Mutations of a nanobody designed against a DUF2283 domain-containing protein

A loop tyrosine, set between an acidic pair and a glycine, is the most distinctive residue of the site studied here on a DUF2283 domain-containing protein from Ignisphaera aggregans. The binder was a nanobody (VHH) of 117 residues. All structures and changes in binding were computed, and none was checked by experiment.

Target sequence: MVNISITKISKNNDHYTVKLELTLMDSTICLNIDNVPRAVHSVEAKLRNNILYIDLIDEYGKGFASCVIDLSHIHKKCLYCRSLTIPSQ

Starting nanobody: QVQLQESGGGLVQPGGSLRLSCAASGFTISDHTMRWYRQAPGEEREFVAFILAIDGSTNYADSVKGRFTISRDNGKNTLYLQMNSLKPEDTAVYFCVANLSAFEESWGQGTQVTVSS

Folding the sequences together gives this model.
Amino acid sequence: MVNISITKISKNNDHYTVKLELTLMDSTICLNIDNVPRAVHSVEAKLRNNILYIDLIDEYGKGFASCVIDLSHIHKKCLYCRSLTIPSQ
Amino acid sequence: QVQLQESGGGLVQPGGSLRLSCAASGFTISDHTMRWYRQAPGEEREFVAFILAIDGSTNYADSVKGRFTISRDNGKNTLYLQMNSLKPEDTAVYFCVANLSAFEESWGQGTQVTVSS
Repeated sequence: MVNISITKISKNNDHYTVKLELTLMDSTICLNIDNVPRAVHSVEAKLRNNILYIDLIDEYGKGFASCVIDLSHIHKKCLYCRSLTIPSQ
Repeated sequence: QVQLQESGGGLVQPGGSLRLSCAASGFTISDHTMRWYRQAPGEEREFVAFILAIDGSTNYADSVKGRFTISRDNGKNTLYLQMNSLKPEDTAVYFCVANLSAFEESWGQGTQVTVSS
């Protein structure tokens, strides 16, 4: 089970930066997601085959963006979302 | 095959109660954020309530807060909407919605709720 929480949300002009804390096998890892186009109400995380899938959820409960992170061979305490995917339309 | 089937709609007098059900198949509802929307004739679809997958927390539109309760029964893979103190303004087709991912959601076909004296 992945335990994930939002630790900080910052607004930079017309985008948001979201900082998350992840607990994996007693290790604490931070994750930074930049260029988020809307305010985040909550996040949902699923782990499958060492791939972490993070969905960003707005104030209406709707998923509006996602981040996919490969956790194989993690050697850093802080990770960055390399490609934030946003649904077209 | 992901499917959502709403039921429990009907005609009810103002001040009455109804409980809507949404039976889900093809996925486990406790793994997904679930939502209720409604659409009155000639209107756009309107958010009603959600229940988050991560912790089961809920939120409601201001117009229904205190009167409606979203819940789920994971053993039956079913989402519920308890509607109390119904008003004519609640008349609409009610839709069950599942967040399958940030990019994909599934909608039921809807169940009609009519509040009229």

Numbering is sequential along each chain and follows no antibody scheme. In the starting model, binder F47 and F50 lay against that tyrosine, target Y60, while binder T33, R35, N99 and E105 reached target E44, G61 and K62. Each design was compared with its parent, the leading sequence at the time.

(1) I29F, in CDR1, left predicted binding about the same. Neither side chain kept a lasting hold on the target, consistent with a position outside the interface. Elsewhere, binder I54 and N59 picked up target E44 and H41, and binder F103 let go of target S66. The starting sequence remained the parent.

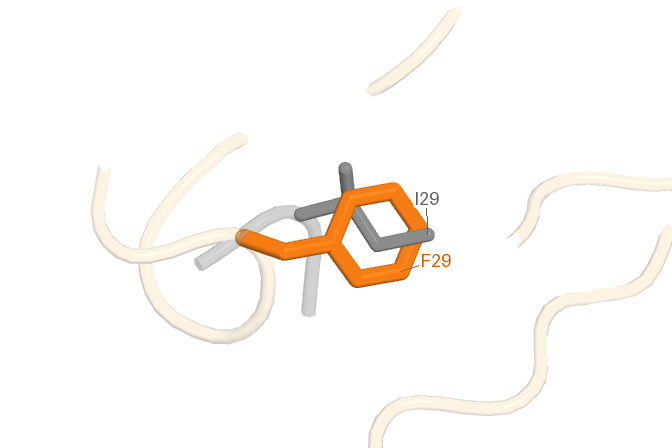
I29F, with no target residue near enough to draw; close-ups show the old side chain in gray, the new one in orange and target residues in blue. The close-ups each come from a single predicted structure, whose polar contacts are dashed; the text goes by what most predictions agree on, which may be fewer bonds.

(2) With R35V, F50P and A53S, the nanobody was predicted to bind far worse, and could not be placed reliably on the target. Binder R35 had rested against target G61 and K62, F50 had covered target H41, Y60 and G61, and A53 had only grazed target E44. Shortening both side chains that faced the loop may have removed its support, although no mutation was isolated.

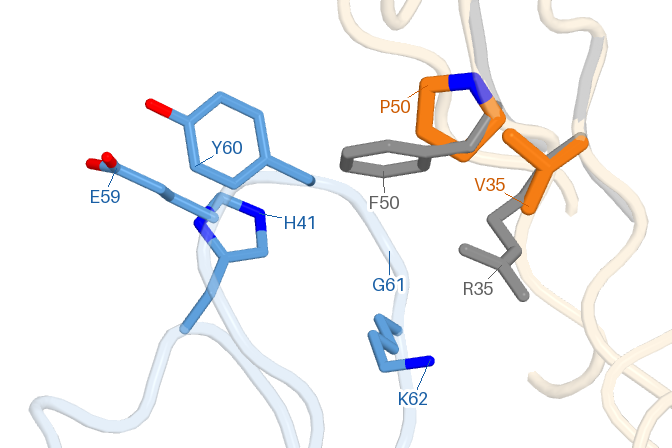
F50P and R35V laid onto the parent's pose, with target H41, E59, Y60, G61 and K62.

(3) The combination D31S, N99H and F103R was predicted to bind worse, and its pose was uncertain. Binder D31 had no regular partner, but N99 had formed a hydrogen bond with the target G61 backbone, and F103 had lain across target S66, T85, I86 and P87. Histidine might not reproduce that bond, and arginine would put a charge on an uncharged patch.

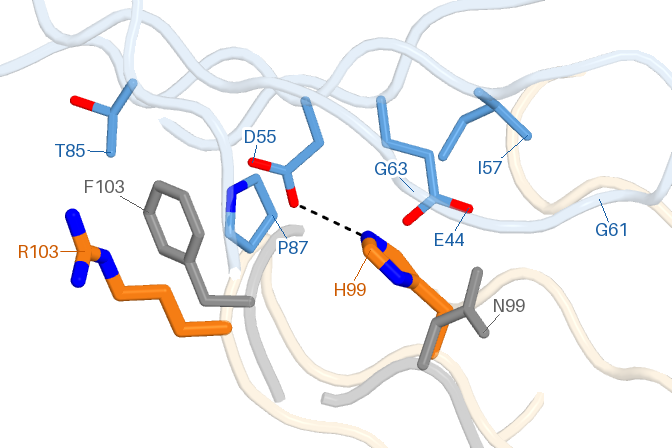
N99H and F103R, with target E44, D55, I57, G61, G63, T85 and P87.

(4) The single CDR1 mutation T33V was predicted to bind far better and became the parent. Valine gave up the threonine's hydrogen bond to target E44 but made nonpolar contact with both E44 and G61. Binder I54 settled against target E44 and A45 and gained a backbone hydrogen bond to E44, while binder A102 and F103 loosened from target D55 and S66. A methyl in place of the hydroxyl may have let CDR2 sit closer to the target strand.

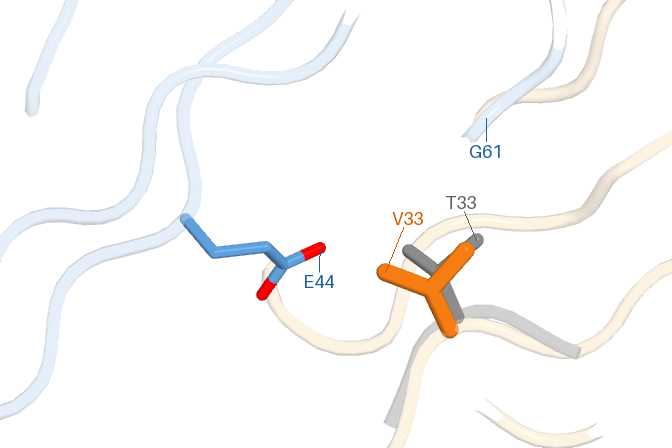
T33V, with target E44 and G61.

(5) F50Q, in CDR2, gave a design predicted to bind far worse, with no dependable pose. The parent's phenylalanine had lain along target E59, Y60 and G61. Glycine leaves the backbone open to a flat ring, and a flexible, polar glutamine probably could not cover that surface or the neighbouring tyrosine as well.

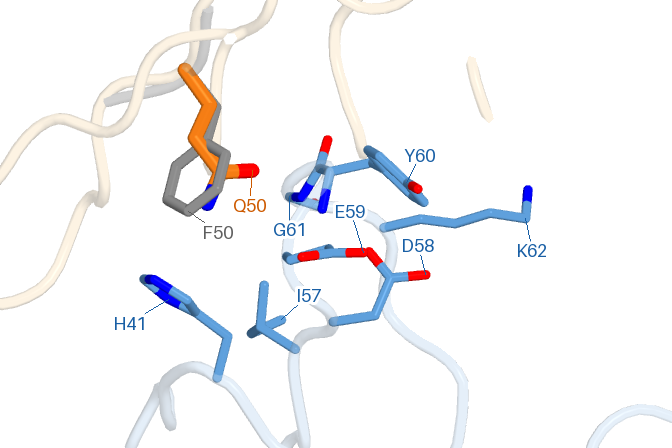
F50Q laid onto the parent's pose, with target H41 and I57 through K62.

(6) Far worse binding was predicted for I54F, N99R and A102P together. Binder I54 had fitted against target E44 and A45, N99 had bonded to the target G61 backbone, and A102 had only skimmed target D55, G63 and S66. The new pose was too uncertain to show whether the two bulkier side chains or the proline in CDR3 were responsible.

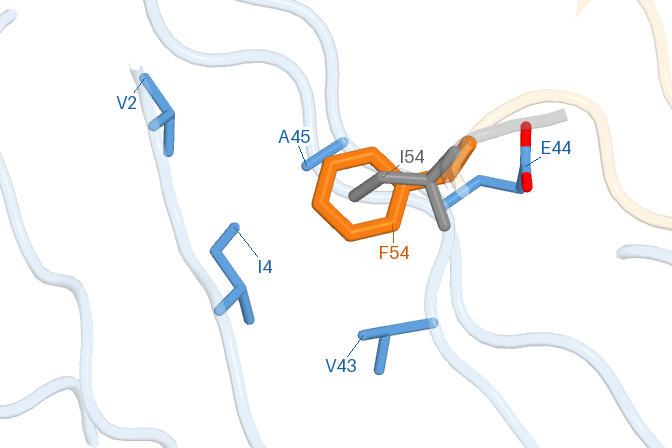
I54F, with target V2, I4, V43, E44 and A45.

(7) S101T, in CDR3, made no appreciable difference to predicted binding. Neither serine nor threonine engaged the target consistently, so the added methyl presumably had nothing to fill or obstruct. The parent was kept.

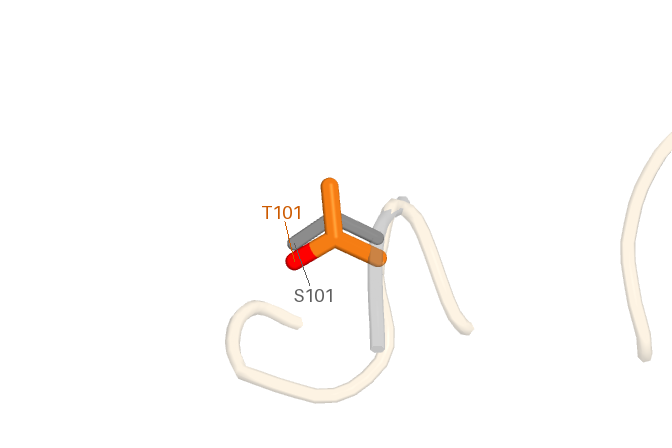
S101T, with no target residue near enough to draw.

(8) A design carrying F50A, I54F and N99L was predicted to bind far worse, and its placement was unresolved. Alanine removed the ring that had covered target E59, Y60 and G61, and the leucine side chain could not bond to the target G61 backbone. Phenylalanine also enlarged the residue beside target E44 and A45. Any of these could have contributed.

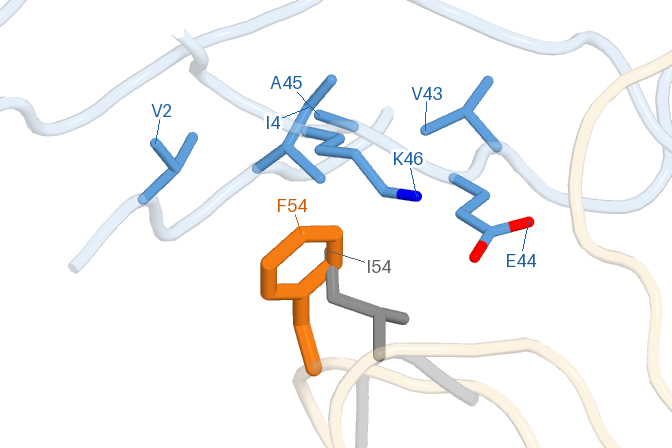
I54F, with target V2, I4 and V43 through K46.

(9) R35G, L52P and A102R were together predicted to bind far worse, again without a trustworthy pose. Binder R35 had lain against target G61 and K62, L52 against target S42 and E44, and A102 loosely beside target D55. Glycine and proline may have disturbed the nanobody's own backbone as well as removing contacts.

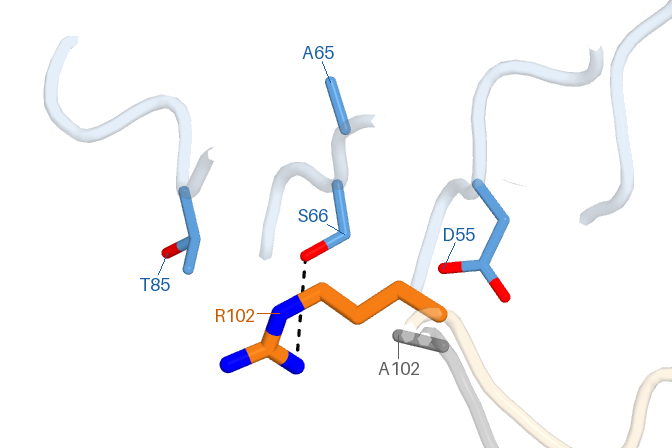
A102R, with target D55, A65, S66 and T85.

(10) The reversion V33T, combined with R35G and L52I, was predicted to bind far worse. No pose could be assigned with confidence. The mutations undid the gain of design 4, deleted the side chain against target G61 and K62, and reshaped the one against target S42 and E44, so the cost of the conservative L52I was unknown.

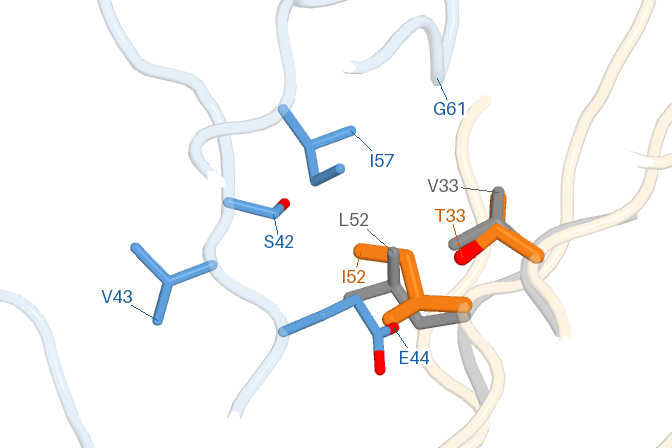
L52I and V33T laid onto the parent's pose, with target S42, V43, E44, I57 and G61.

(11) I29F, D55N and S101T produced a design predicted to bind better, and all three were carried into the new parent. Binder F29 and T101 stayed clear of the target, and N55 only brushed target I4, but binder D31 gained a salt bridge to target R48. I29F and S101T had each been neutral in earlier parents. Removing the charge at binder position 55 may have helped, but D55N was never tried alone, and the mutated residues' own contacts did not explain the gain.

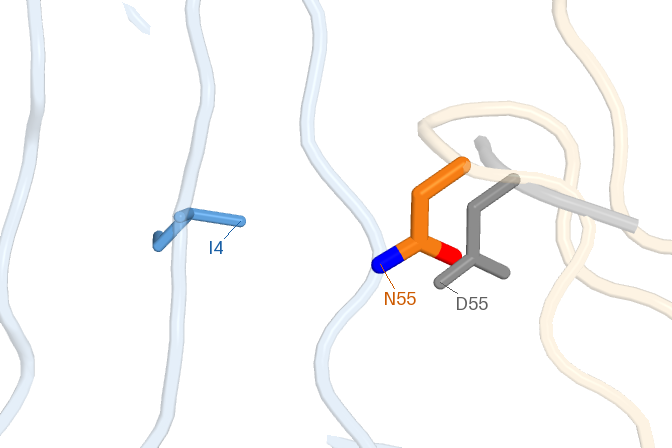
Binder D55N, with target I4.

(12) R35Q was predicted to bind far worse. Glutamine nevertheless kept the arginine's contacts with target G61 and K62 and added hydrogen bonds to the G61 backbone and to K62, while binder Y37 also reached K62. It even removed a positive charge beside that lysine. The contacts therefore did not account for the loss, and additional hydrogen bonds were no guarantee of a better prediction.

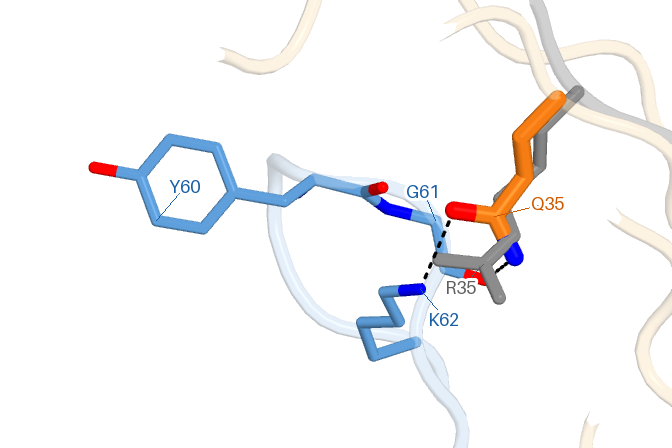
R35Q, with target Y60, G61 and K62.

(13) Three conservative mutations, R35K, I54L and E105D, were predicted to bind worse. Binder K35 bonded to the target G61 backbone but left K62, and binder N99 lost its own bond to G61. Leucine kept the backbone bond to target E44 without the isoleucine's close fit against V2, E44 and A45, although binder L52 now touched E44. The shorter aspartate lost the salt bridge to target K62. Length and branching thus appeared to matter even with charge preserved.

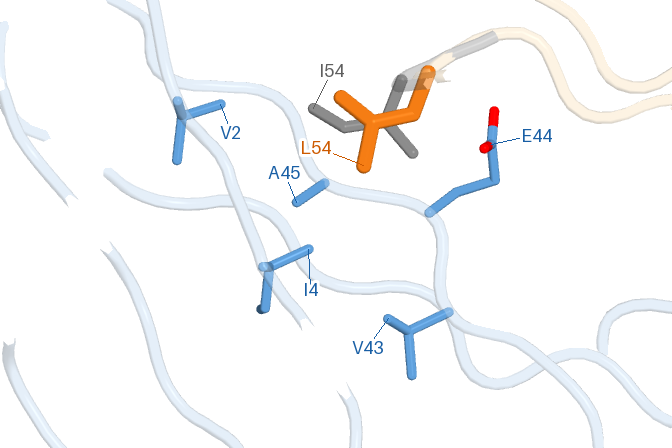
I54L, with target V2, I4, V43, E44 and A45.

(14) For V33K, the prediction was far worse binding, with no reliable pose. Valine had sat against target E44, which might seem a natural partner for lysine. With threonine also disfavoured, the likelier reading was that this position needed a compact, nonpolar side chain.

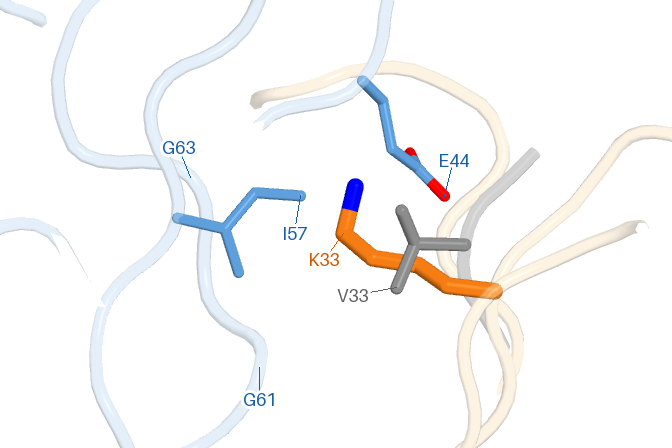
V33K, with target E44, I57, G61 and G63.

(15) N99R alone was predicted to bind far worse. Arginine formed a salt bridge with target D55 but gave up the asparagine's hydrogen bond to the target G61 backbone. Binder I54 also lost target V2, while binder L52 gained target E44. The new charge pair apparently did not make up for the short polar link to the loop.

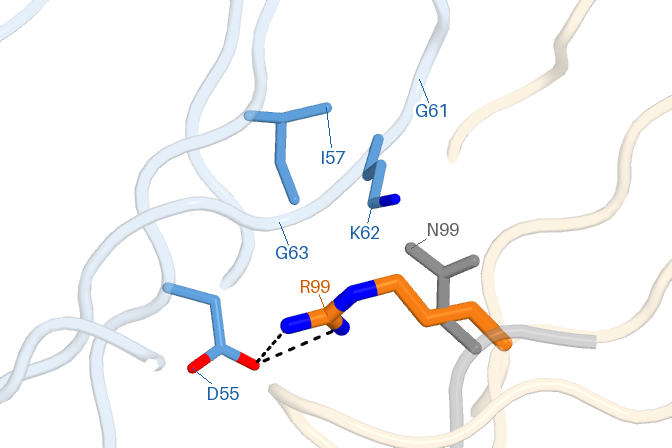
N99R, with target D55, I57, G61, K62 and G63.

(16) N99W was likewise predicted to bind far worse. Tryptophan spread over target D55, I57 and G63, and binder V33 and R35 gained contacts with target G61 and the Y60 backbone. However, the bond from position 99 to G61 disappeared again, as did the contact of binder I54 with target V2. Both bulky replacements may have pushed the nanobody slightly out of register.

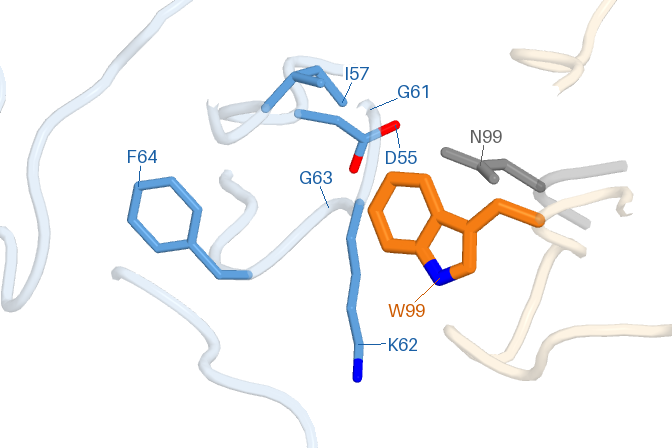
N99W, with target D55, I57 and G61 through F64.

(17) The nanobody bearing D31Y, F50M and A102H was predicted to bind far worse. Tyrosine stayed against target K46 and added a backbone hydrogen bond there, but forfeited the salt bridge to target R48. Methionine reached only target G61, where phenylalanine had also covered H41, S42, E59 and Y60. Histidine found no lasting partner, and binder I54 slipped from target V2. The reduced coverage at position 50 agreed with design 5, though it was not isolated here.

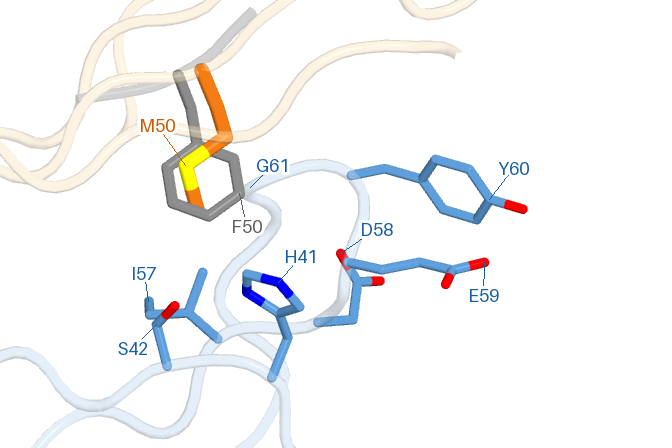
F50M, with target H41, S42 and I57 through G61.

(18) Combining V33T, L52S and N55G led to far worse predicted binding. Threonine regained its hydrogen bond to target E44 and touched G61, whereas serine lost target S42 and glycine lost the slight contact with target I4. Binder I54 released target V2 and E44, including its backbone bond. CDR2 seemed to have lifted from the strand, roughly reversing design 4.

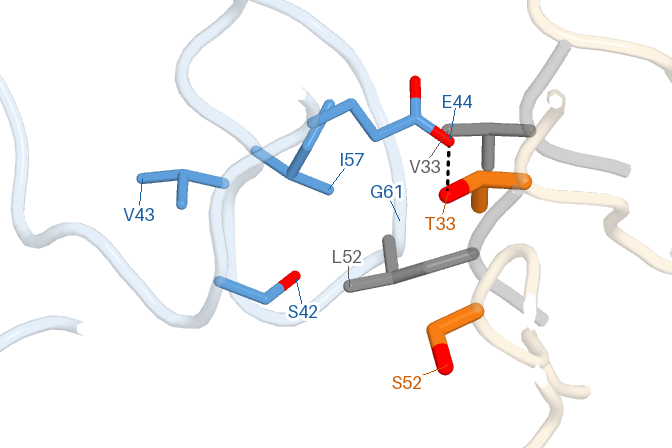
V33T and L52S, with target S42, V43, E44, I57 and G61.

(19) V33T with I54F and E105N was predicted to bind far worse. Threonine again bonded to target E44. Phenylalanine kept the backbone bond to E44 and the contact with A45, but traded its fit against target V2 and E44 for I4. Neutral asparagine lost the salt bridge to target K62. The reversion at position 33 might have been enough, leaving the other two costs uncertain.

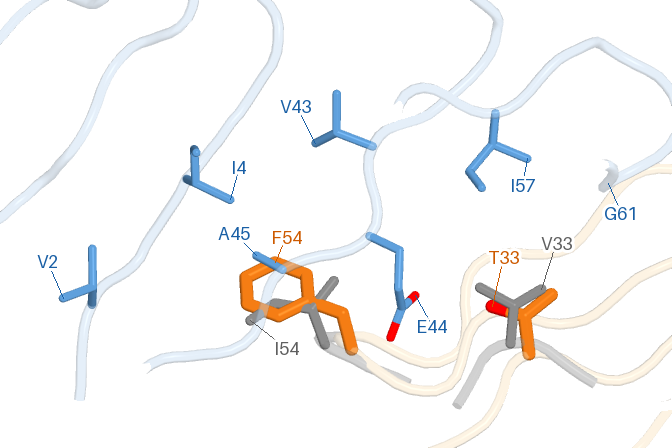
I54F and V33T, with target V2, I4, V43, E44, A45, I57 and G61.

Design 11 was the best overall. It carried I29F, T33V, D55N and S101T, had a confidently modelled interface, and was predicted to bind far better than the starting nanobody.

Final nanobody: QVQLQESGGGLVQPGGSLRLSCAASGFTFSDHVMRWYRQAPGEEREFVAFILAINGSTNYADSVKGRFTISRDNGKNTLYLQMNSLKPEDTAVYFCVANLTAFEESWGQGTQVTVSS

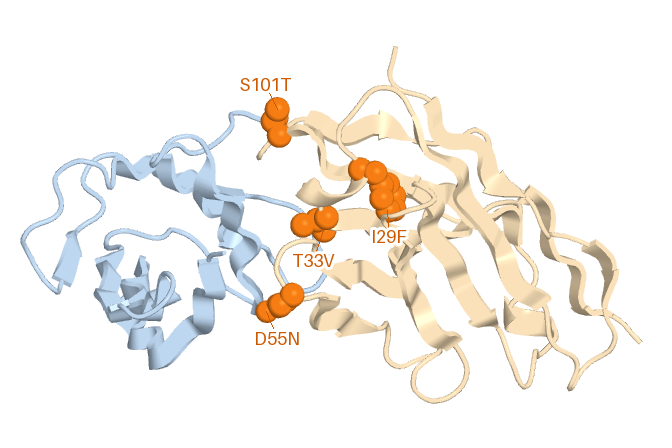
The final complex, with the target in pale blue, the binder in pale orange and side chains that differ from the start as orange spheres.

The predictions favored a binder that held both the target's Y60 loop and the strand around E44. At the loop, they favored an aromatic ring at binder position 50, supported by F47, a small amide at 99 bonded to the target G61 backbone, and arginine at 35, for reasons the contacts left unclear. Along the strand, they favored a compact, nonpolar valine at binder position 33. With less certainty, because these positions changed only in combinations, they favored leucine at 52 against target S42, isoleucine at 54 against target V2, E44 and A45, and phenylalanine at 103 over target T85 and P87. The same caution applied to binder D31 and E105, which paired with target R48 and K62. Binder positions 29 and 101 tolerated the mutations tried.

The changes to avoid, by these predictions, were polar or charged side chains at binder position 33, bulk at 99, loss of the ring at 50 and replacement of R35. A new hydrogen bond or salt bridge did not compensate for disturbing those positions.